Biochemist: Which surface of this bacterial FeoA-like domain-containing protein, associated with ferrous iron transport, does the antibody Fv cover?

The target is: MALVEVNKGIKVVLNNIAYGASLKRKLQDMGLTPGVEFTVISKTSHGPLIIELRGARVALGRGIAEKIDVSIA

The starting Fv is: VH: QITLKESGPTLVKPTQTLTLTCTVSGFSLTYFNIHWIRQPPGKALEWLGVIYHDDEKDYNAAFMSRLTITKDNSKNQVVLTMNNMDPVDTATYYCARGIGDTNIFRYWGQGTLVTVSS VL: DIQMTQSPSSLSASVGDRVTITCKASQDIDKYVAWYQQKPGKAPKLLIYDATIRKTGVPDRFSGSGYGTDFTFTISSLQPEDIATYFCQQSYSDTPTFGQGTKLEIK

Here is the predicted structure of the unmutated complex.
Amino acid sequence: MALVEVNKGIKVVLNNIAYGASLKRKLQDMGLTPGVEFTVISKTSHGPLIIELRGARVALGRGIAEKIDVSIA
Amino acid sequence: QITLKESGPTLVKPTQTLTLTCTVSGFSLTYFNIHWIRQPPGKALEWLGVIYHDDEKDYNAAFMSRLTITKDNSKNQVVLTMNNMDPVDTATYYCARGIGDTNIFRYWGQGTLVTVSS
Amino acid sequence: DIQMTQSPSSLSASVGDRVTITCKASQDIDKYVAWYQQKPGKAPKLLIYDATIRKTGVPDRFSGSGYGTDFTFTISSLQPEDIATYFCQQSYSDTPTFGQGTKLEIK
Repeated sequence: MALVEVNKGIKVVLNNIAYGASLKRKLQDMGLTPGVEFTVISKTSHGPLIIELRGARVALGRGIAEKIDVSIA
Repeated sequence: QITLKESGPTLVKPTQTLTLTCTVSGFSLTYFNIHWIRQPPGKALEWLGVIYHDDEKDYNAAFMSRLTITKDNSKNQVVLTMNNMDPVDTATYYCARGIGDTNIFRYWGQGTLVTVSS
Repeated sequence: DIQMTQSPSSLSASVGDRVTITCKASQDIDKYVAWYQQKPGKAPKLLIYDATIRKTGVPDRFSGSGYGTDFTFTISSLQPEDIATYFCQQSYSDTPTFGQGTKLEIK
């Protein structure tokens, strides 16, 4: 499922990133690699998606999150 | 396959209580929020309310005195109850799943037309 | 509640035409507008959200733009299957509200 569809408080596992090489590499350098677990912590009806990845908070645009494929952990 | 389906009566008399059931498949209500939206014939959609995955609820202020949304996670069912129906409440009623915690609706049921008349 | 005023209310165009529909919000809603397609007897289908983000699987001919109060939805080259009513919706407030729709016909 697309990461943008994940509700607050839900832990997920990254499957794949459906972006061109440059943006995909940038996201992977942040630790968004296949198999990584993270939690969605955003509670807003608008604004970026906030995730907790390896103890750090990361803001992702919803357009980016639309192209990140995840499974519920 | 993600699906939502509304069921319940198609004809209700004025002053009666409407009860509609949304049955979901392909996902768990323990992880996703469910909204109710209606569309009067030839008119704009109207958002009625949401039940969150954690059982919190929000209602449109215009309807909140007459609305109750409940769910049973084990039955994959969300129930809309609307009291004191009036002919102006005639509409197609939809349940929908939003994109995350937003009020943007990606998955919709087919809808069910409820007619309120004598 | 935030009012969403959509124009035109109906529109007739030829296959291949560029079609533009506008939506005006009664207050600043940043970029938080969505666009839906609804065919007769069917539920709405989400096309675009956050003014410009095309939902996965939506054809490239559909696009959106705008910020603040004025938003535009465009079909770059109208196809026969695009006959529908199109709605804008604000997702800025906790109570989402919808435009009254634009009925699109092919002449």

Structural biologist: It covers the target's N-terminal stretch around E5 and N7, strand residues I10 and I72, the S45–G47 loop, and a helix bearing R62 and E66. The heavy chain mainly meets the N-terminal region, while the light chain lies over the loop and helix. All structures and binding effects here are computed rather than measured, and may be mistaken. Numbering runs sequentially along each chain, without an antibody scheme.

Biochemist: What happens with heavy F32→Q, in CDR-H1?

Structural biologist: Computed binding stays about the same. The phenylalanine rests against target M1 and I72, whereas glutamine hydrogen-bonds to the backbone of target E5. Heavy G100 loses its own backbone bond to E5, among other shifts. Polar gains may roughly offset the losses, and the starting design remains the baseline.

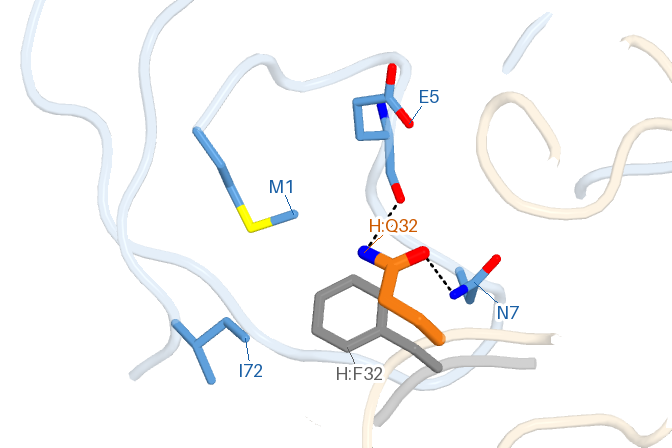
Heavy F32→Q, with the old side chain gray, the new one orange, and target M1, E5, N7 and I72 blue. Each close-up shows one of several predicted models, with close polar atoms joined by dashes; only those that persist from model to model count as bonds in the text.

Biochemist: And heavy R106→I, in CDR-H3?

Structural biologist: It is predicted to leave binding much as it is, so the baseline stands. Arginine forms salt bridges with target E5 and E66, while isoleucine only grazes E5. Light K55 gains contact with target E66, but the contacts don't really explain why losing those bridges costs so little.

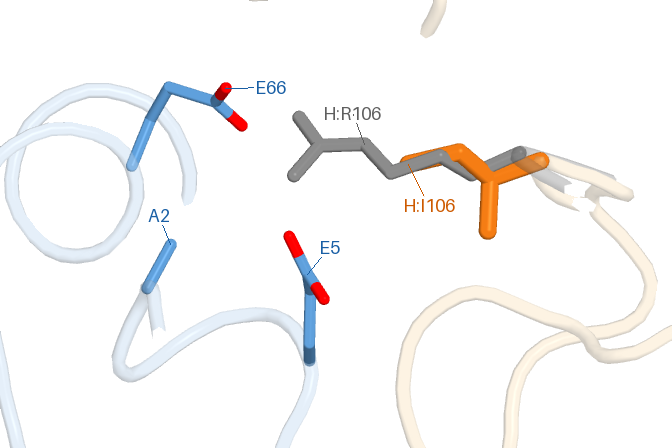
Heavy R106→I beside target A2, E5 and E66.

Biochemist: What about heavy H53→Q, in CDR-H2?

Structural biologist: That variant is about as likely to bind, by the model, and isn't kept. Histidine lies against target N7 and hydrogen-bonds to the K8 backbone; glutamine scarcely reaches N7. New hydrogen bonds, from heavy Y107 to target E5 and light S91 to target H46, may compensate.

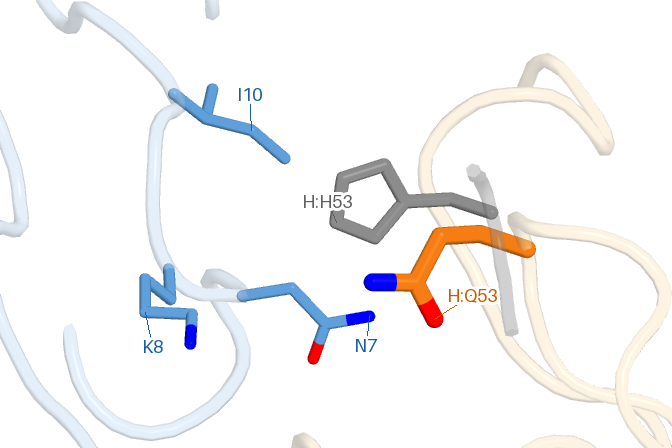
Heavy H53→Q with target N7, K8 and I10.

Biochemist: How does heavy Y107→N, in CDR-H3, fare?

Structural biologist: Computed binding goes up, and this becomes the baseline. Both tyrosine and the smaller asparagine make only glancing contact with target E5, so local contacts don't explain the gain. The backbone of light S91 picks up a hydrogen bond to target H46, suggesting an indirect effect, though that bond also appears with heavy H53→Q without a net benefit.

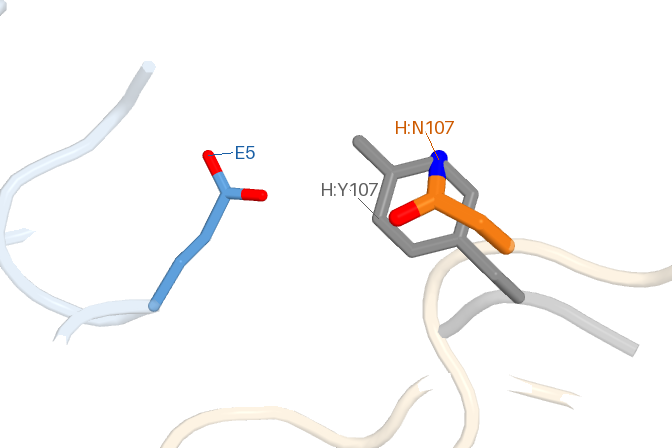
Heavy Y107→N next to target E5.

Biochemist: What does light D50→W do, in CDR-L2?

Structural biologist: It is predicted to impair binding severely, so aspartate stays. Its salt bridge with target R62 gives way to simple contact with a bulky, neutral ring. Light I53 also loses contact with target R62 and E66, and light T56 loses its backbone bond to E66. Despite some heavy-chain gains, the lost charge pairing and disturbed fit along the helix probably dominate.

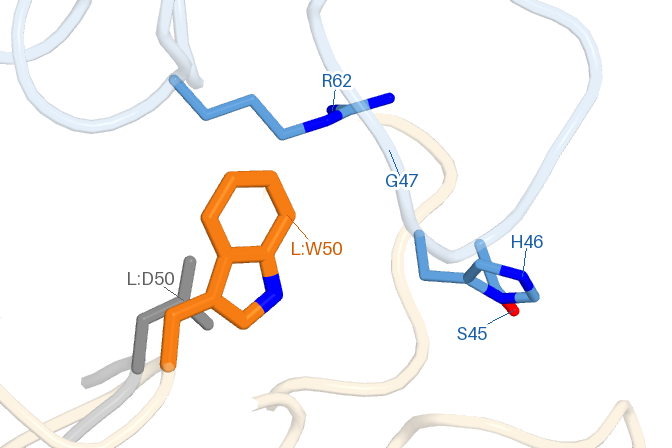
Light D50→W with target S45, H46, G47 and R62.

Biochemist: And heavy F32→T?

Structural biologist: This variant is less likely to bind, by the model, and is set aside. Threonine gives up the ring's contacts with target M1 and I72 and merely brushes N7, while heavy Y31 loses its backbone bond to N7. Heavy G100 and D101 gain bonds there, but threonine may be too short to replace the packing or bond as glutamine does.

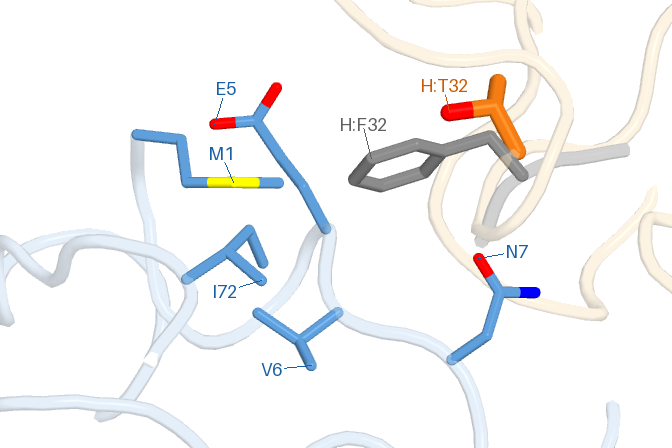
Heavy F32→T among target M1, E5, V6, N7 and I72.

Biochemist: What comes of light S91→N, in CDR-L3?

Structural biologist: Computed binding hardly moves, and the baseline keeps serine. Either residue hydrogen-bonds to target H46 through its own backbone, which plausibly makes the side chain less important.

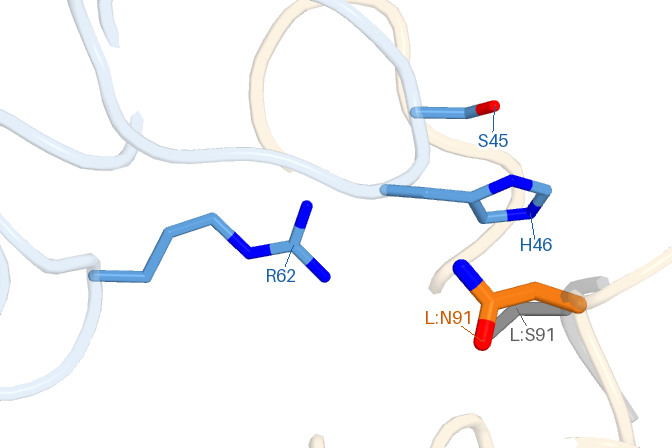
Light S91→N near target S45, H46 and R62.

Biochemist: How about heavy R106→H?

Structural biologist: Computed binding goes down, so arginine stays. Histidine still touches target E5 and hydrogen-bonds to it, but the salt bridges to E5 and E66 vanish, even as light K55 forms one with E5. A shorter, mostly neutral side chain seems a poorer match for this acidic patch, although isoleucine's tolerance on the earlier baseline means charge can't be the whole explanation.

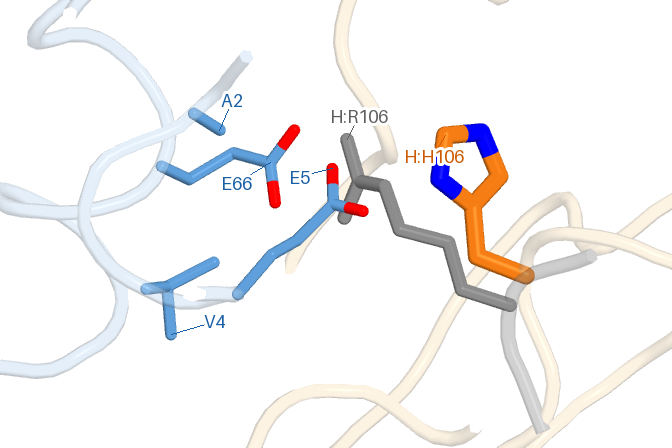
Heavy R106→H with target A2, V4, E5 and E66.

Biochemist: What is the effect of light Y92→Q, in CDR-L3?

Structural biologist: Predicted binding is essentially unchanged, and the substitution isn't adopted. Glutamine preserves the hydrogen bond from this position's backbone to target H46, which needs no aromatic ring.

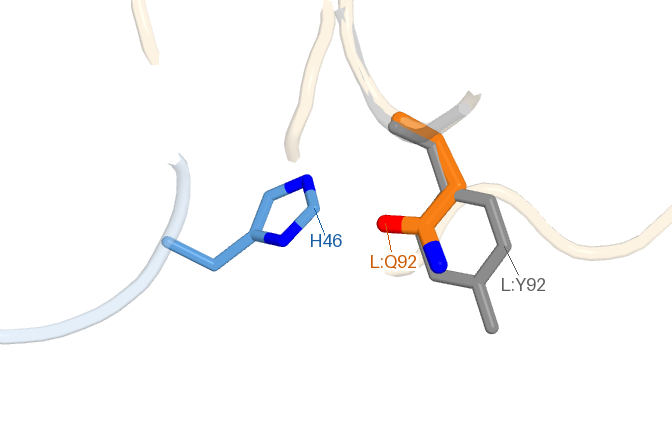
Light Y92→Q beside target H46.

Biochemist: And light Y92→L?

Structural biologist: Computed binding holds level, so tyrosine remains. Leucine keeps the same backbone bond and also nestles against target H46, but that added contact apparently contributes little.

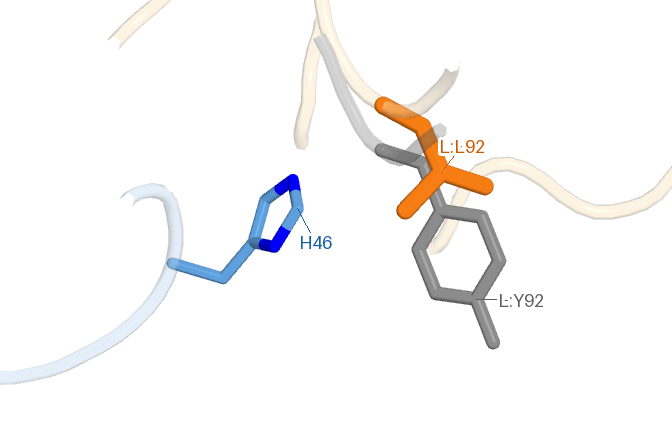
Light Y92→L beside target H46.

Biochemist: What happens with heavy I99→M, in CDR-H3?

Structural biologist: It is predicted to improve binding, and joins heavy Y107→N in the baseline. Going into this substitution, isoleucine sits against only target V4; methionine touches both V4 and E5. Its longer, unbranched, flexible side chain probably follows the surface of this short helix more closely.

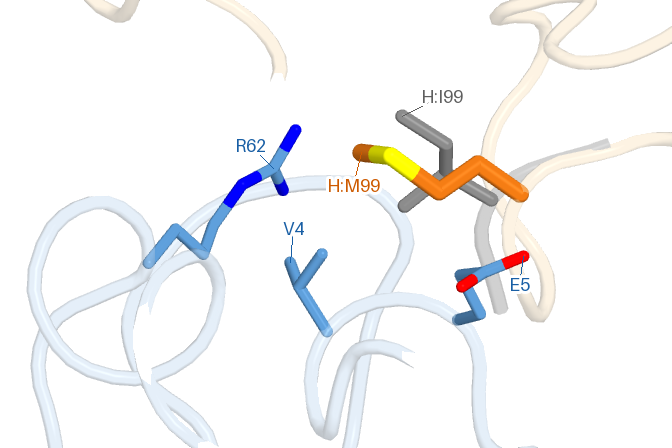
Heavy I99→M with target V4, E5 and R62.

Biochemist: How does heavy R106→K compare?

Structural biologist: By the model, the variant is less likely to bind, and it is dropped. Lysine keeps the packing and salt bridge with target E5 but loses the bridge to E66, and light S91 loses its bond to target H46. Positive charge alone seems insufficient: arginine's broad guanidinium group may span both glutamates where lysine's amine cannot.

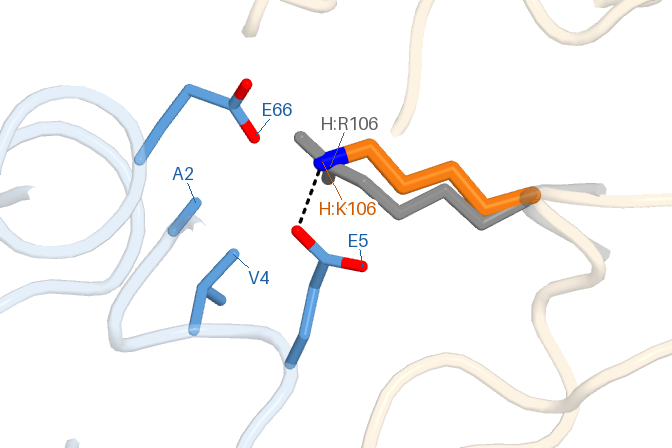
Heavy R106→K near target A2, V4, E5 and E66.

Biochemist: What about heavy F32→H?

Structural biologist: Computed binding is similar, leaving the baseline as it is. Histidine retains contact with target M1 but not I72. Hydrogen bonds to target N7 reshuffle, with those from the heavy Y31 and D101 backbones giving way to ones from the heavy N33 and D101 side chains. The flat ring may preserve enough packing for an even trade.

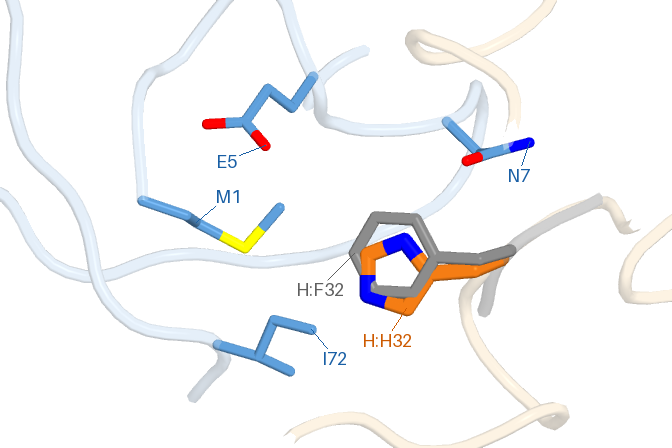
Heavy F32→H among target M1, E5, N7 and I72.

Biochemist: And heavy R106→Y?

Structural biologist: That substitution is predicted to impair binding and isn't carried forward. Tyrosine leans on target E5 and hydrogen-bonds to E66, but forms neither salt bridge. Heavy M99 also loses contact with target E5, so the ring may disturb neighbouring packing as well.

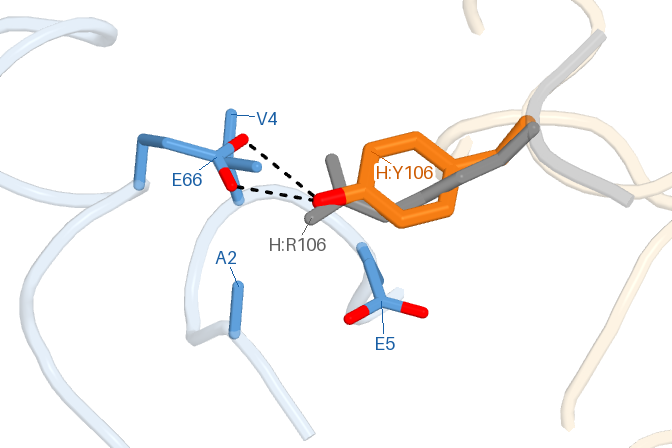
Heavy R106→Y with target A2, V4, E5 and E66.

Biochemist: What does heavy D101→Q do, in CDR-H3?

Structural biologist: The variant is more likely to bind, by the model, and becomes the baseline. Aspartate's backbone hydrogen-bonds to target N7; glutamine instead lies against target K8, while heavy N33 gains a bond to N7. Aspartate has no salt bridge with K8 to lose, so a longer, neutral side chain may simply fit this loop better.

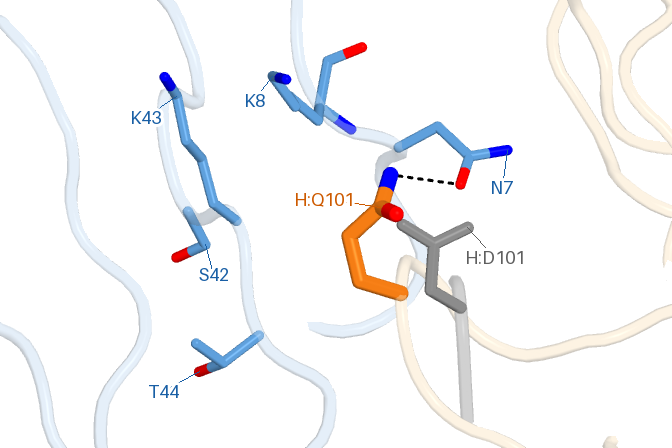
Heavy D101→Q with target N7, K8, S42, K43 and T44.

Biochemist: Which design comes out best overall?

Structural biologist: The one carrying heavy I99→M/D101→Q/Y107→N, with the light chain unchanged. It is far more likely to bind than the start, by the model, though confidence in its predicted interface is only moderate.

Its sequence is: VH: QITLKESGPTLVKPTQTLTLTCTVSGFSLTYFNIHWIRQPPGKALEWLGVIYHDDEKDYNAAFMSRLTITKDNSKNQVVLTMNNMDPVDTATYYCARGMGQTNIFRNWGQGTLVTVSS VL: DIQMTQSPSSLSASVGDRVTITCKASQDIDKYVAWYQQKPGKAPKLLIYDATIRKTGVPDRFSGSGYGTDFTFTISSLQPEDIATYFCQQSYSDTPTFGQGTKLEIK

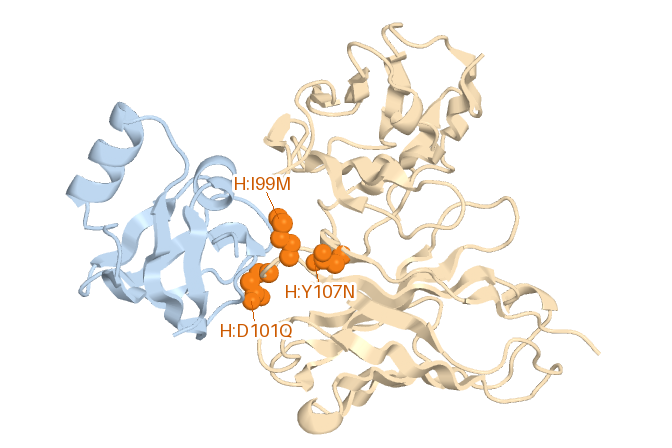
The whole final complex, with the target pale blue, the binder pale orange, and side chains that differ from the start as orange spheres.

Biochemist: So what does this target want from a binder?

Structural biologist: The predictions favor complementary charges: light D50 against target R62, and heavy R106 spanning target E5 and E66. Heavy R97 also pairs with target E5, and light Y49 and T56 bond to target E66, though no variant probes those positions. In heavy CDR-H3, the preferences are flexible methionine at 99 over target V4 and E5, neutral glutamine at 101 beside target K8, and, for unclear reasons, asparagine over tyrosine at 107.

Heavy 32 appears to need either a ring that reaches target M1 or a polar side chain long enough to bond to the target backbone. Light 91 and 92 engage target H46 through their backbones and tolerate the substitutions tried, as does heavy 53 near target N7.

The predictions argue against threonine at heavy 32 and against histidine, lysine or tyrosine at heavy 106, although isoleucine is tolerated there in the starting design. Above all, they disfavor replacing the aspartate facing target R62 with bulky tryptophan.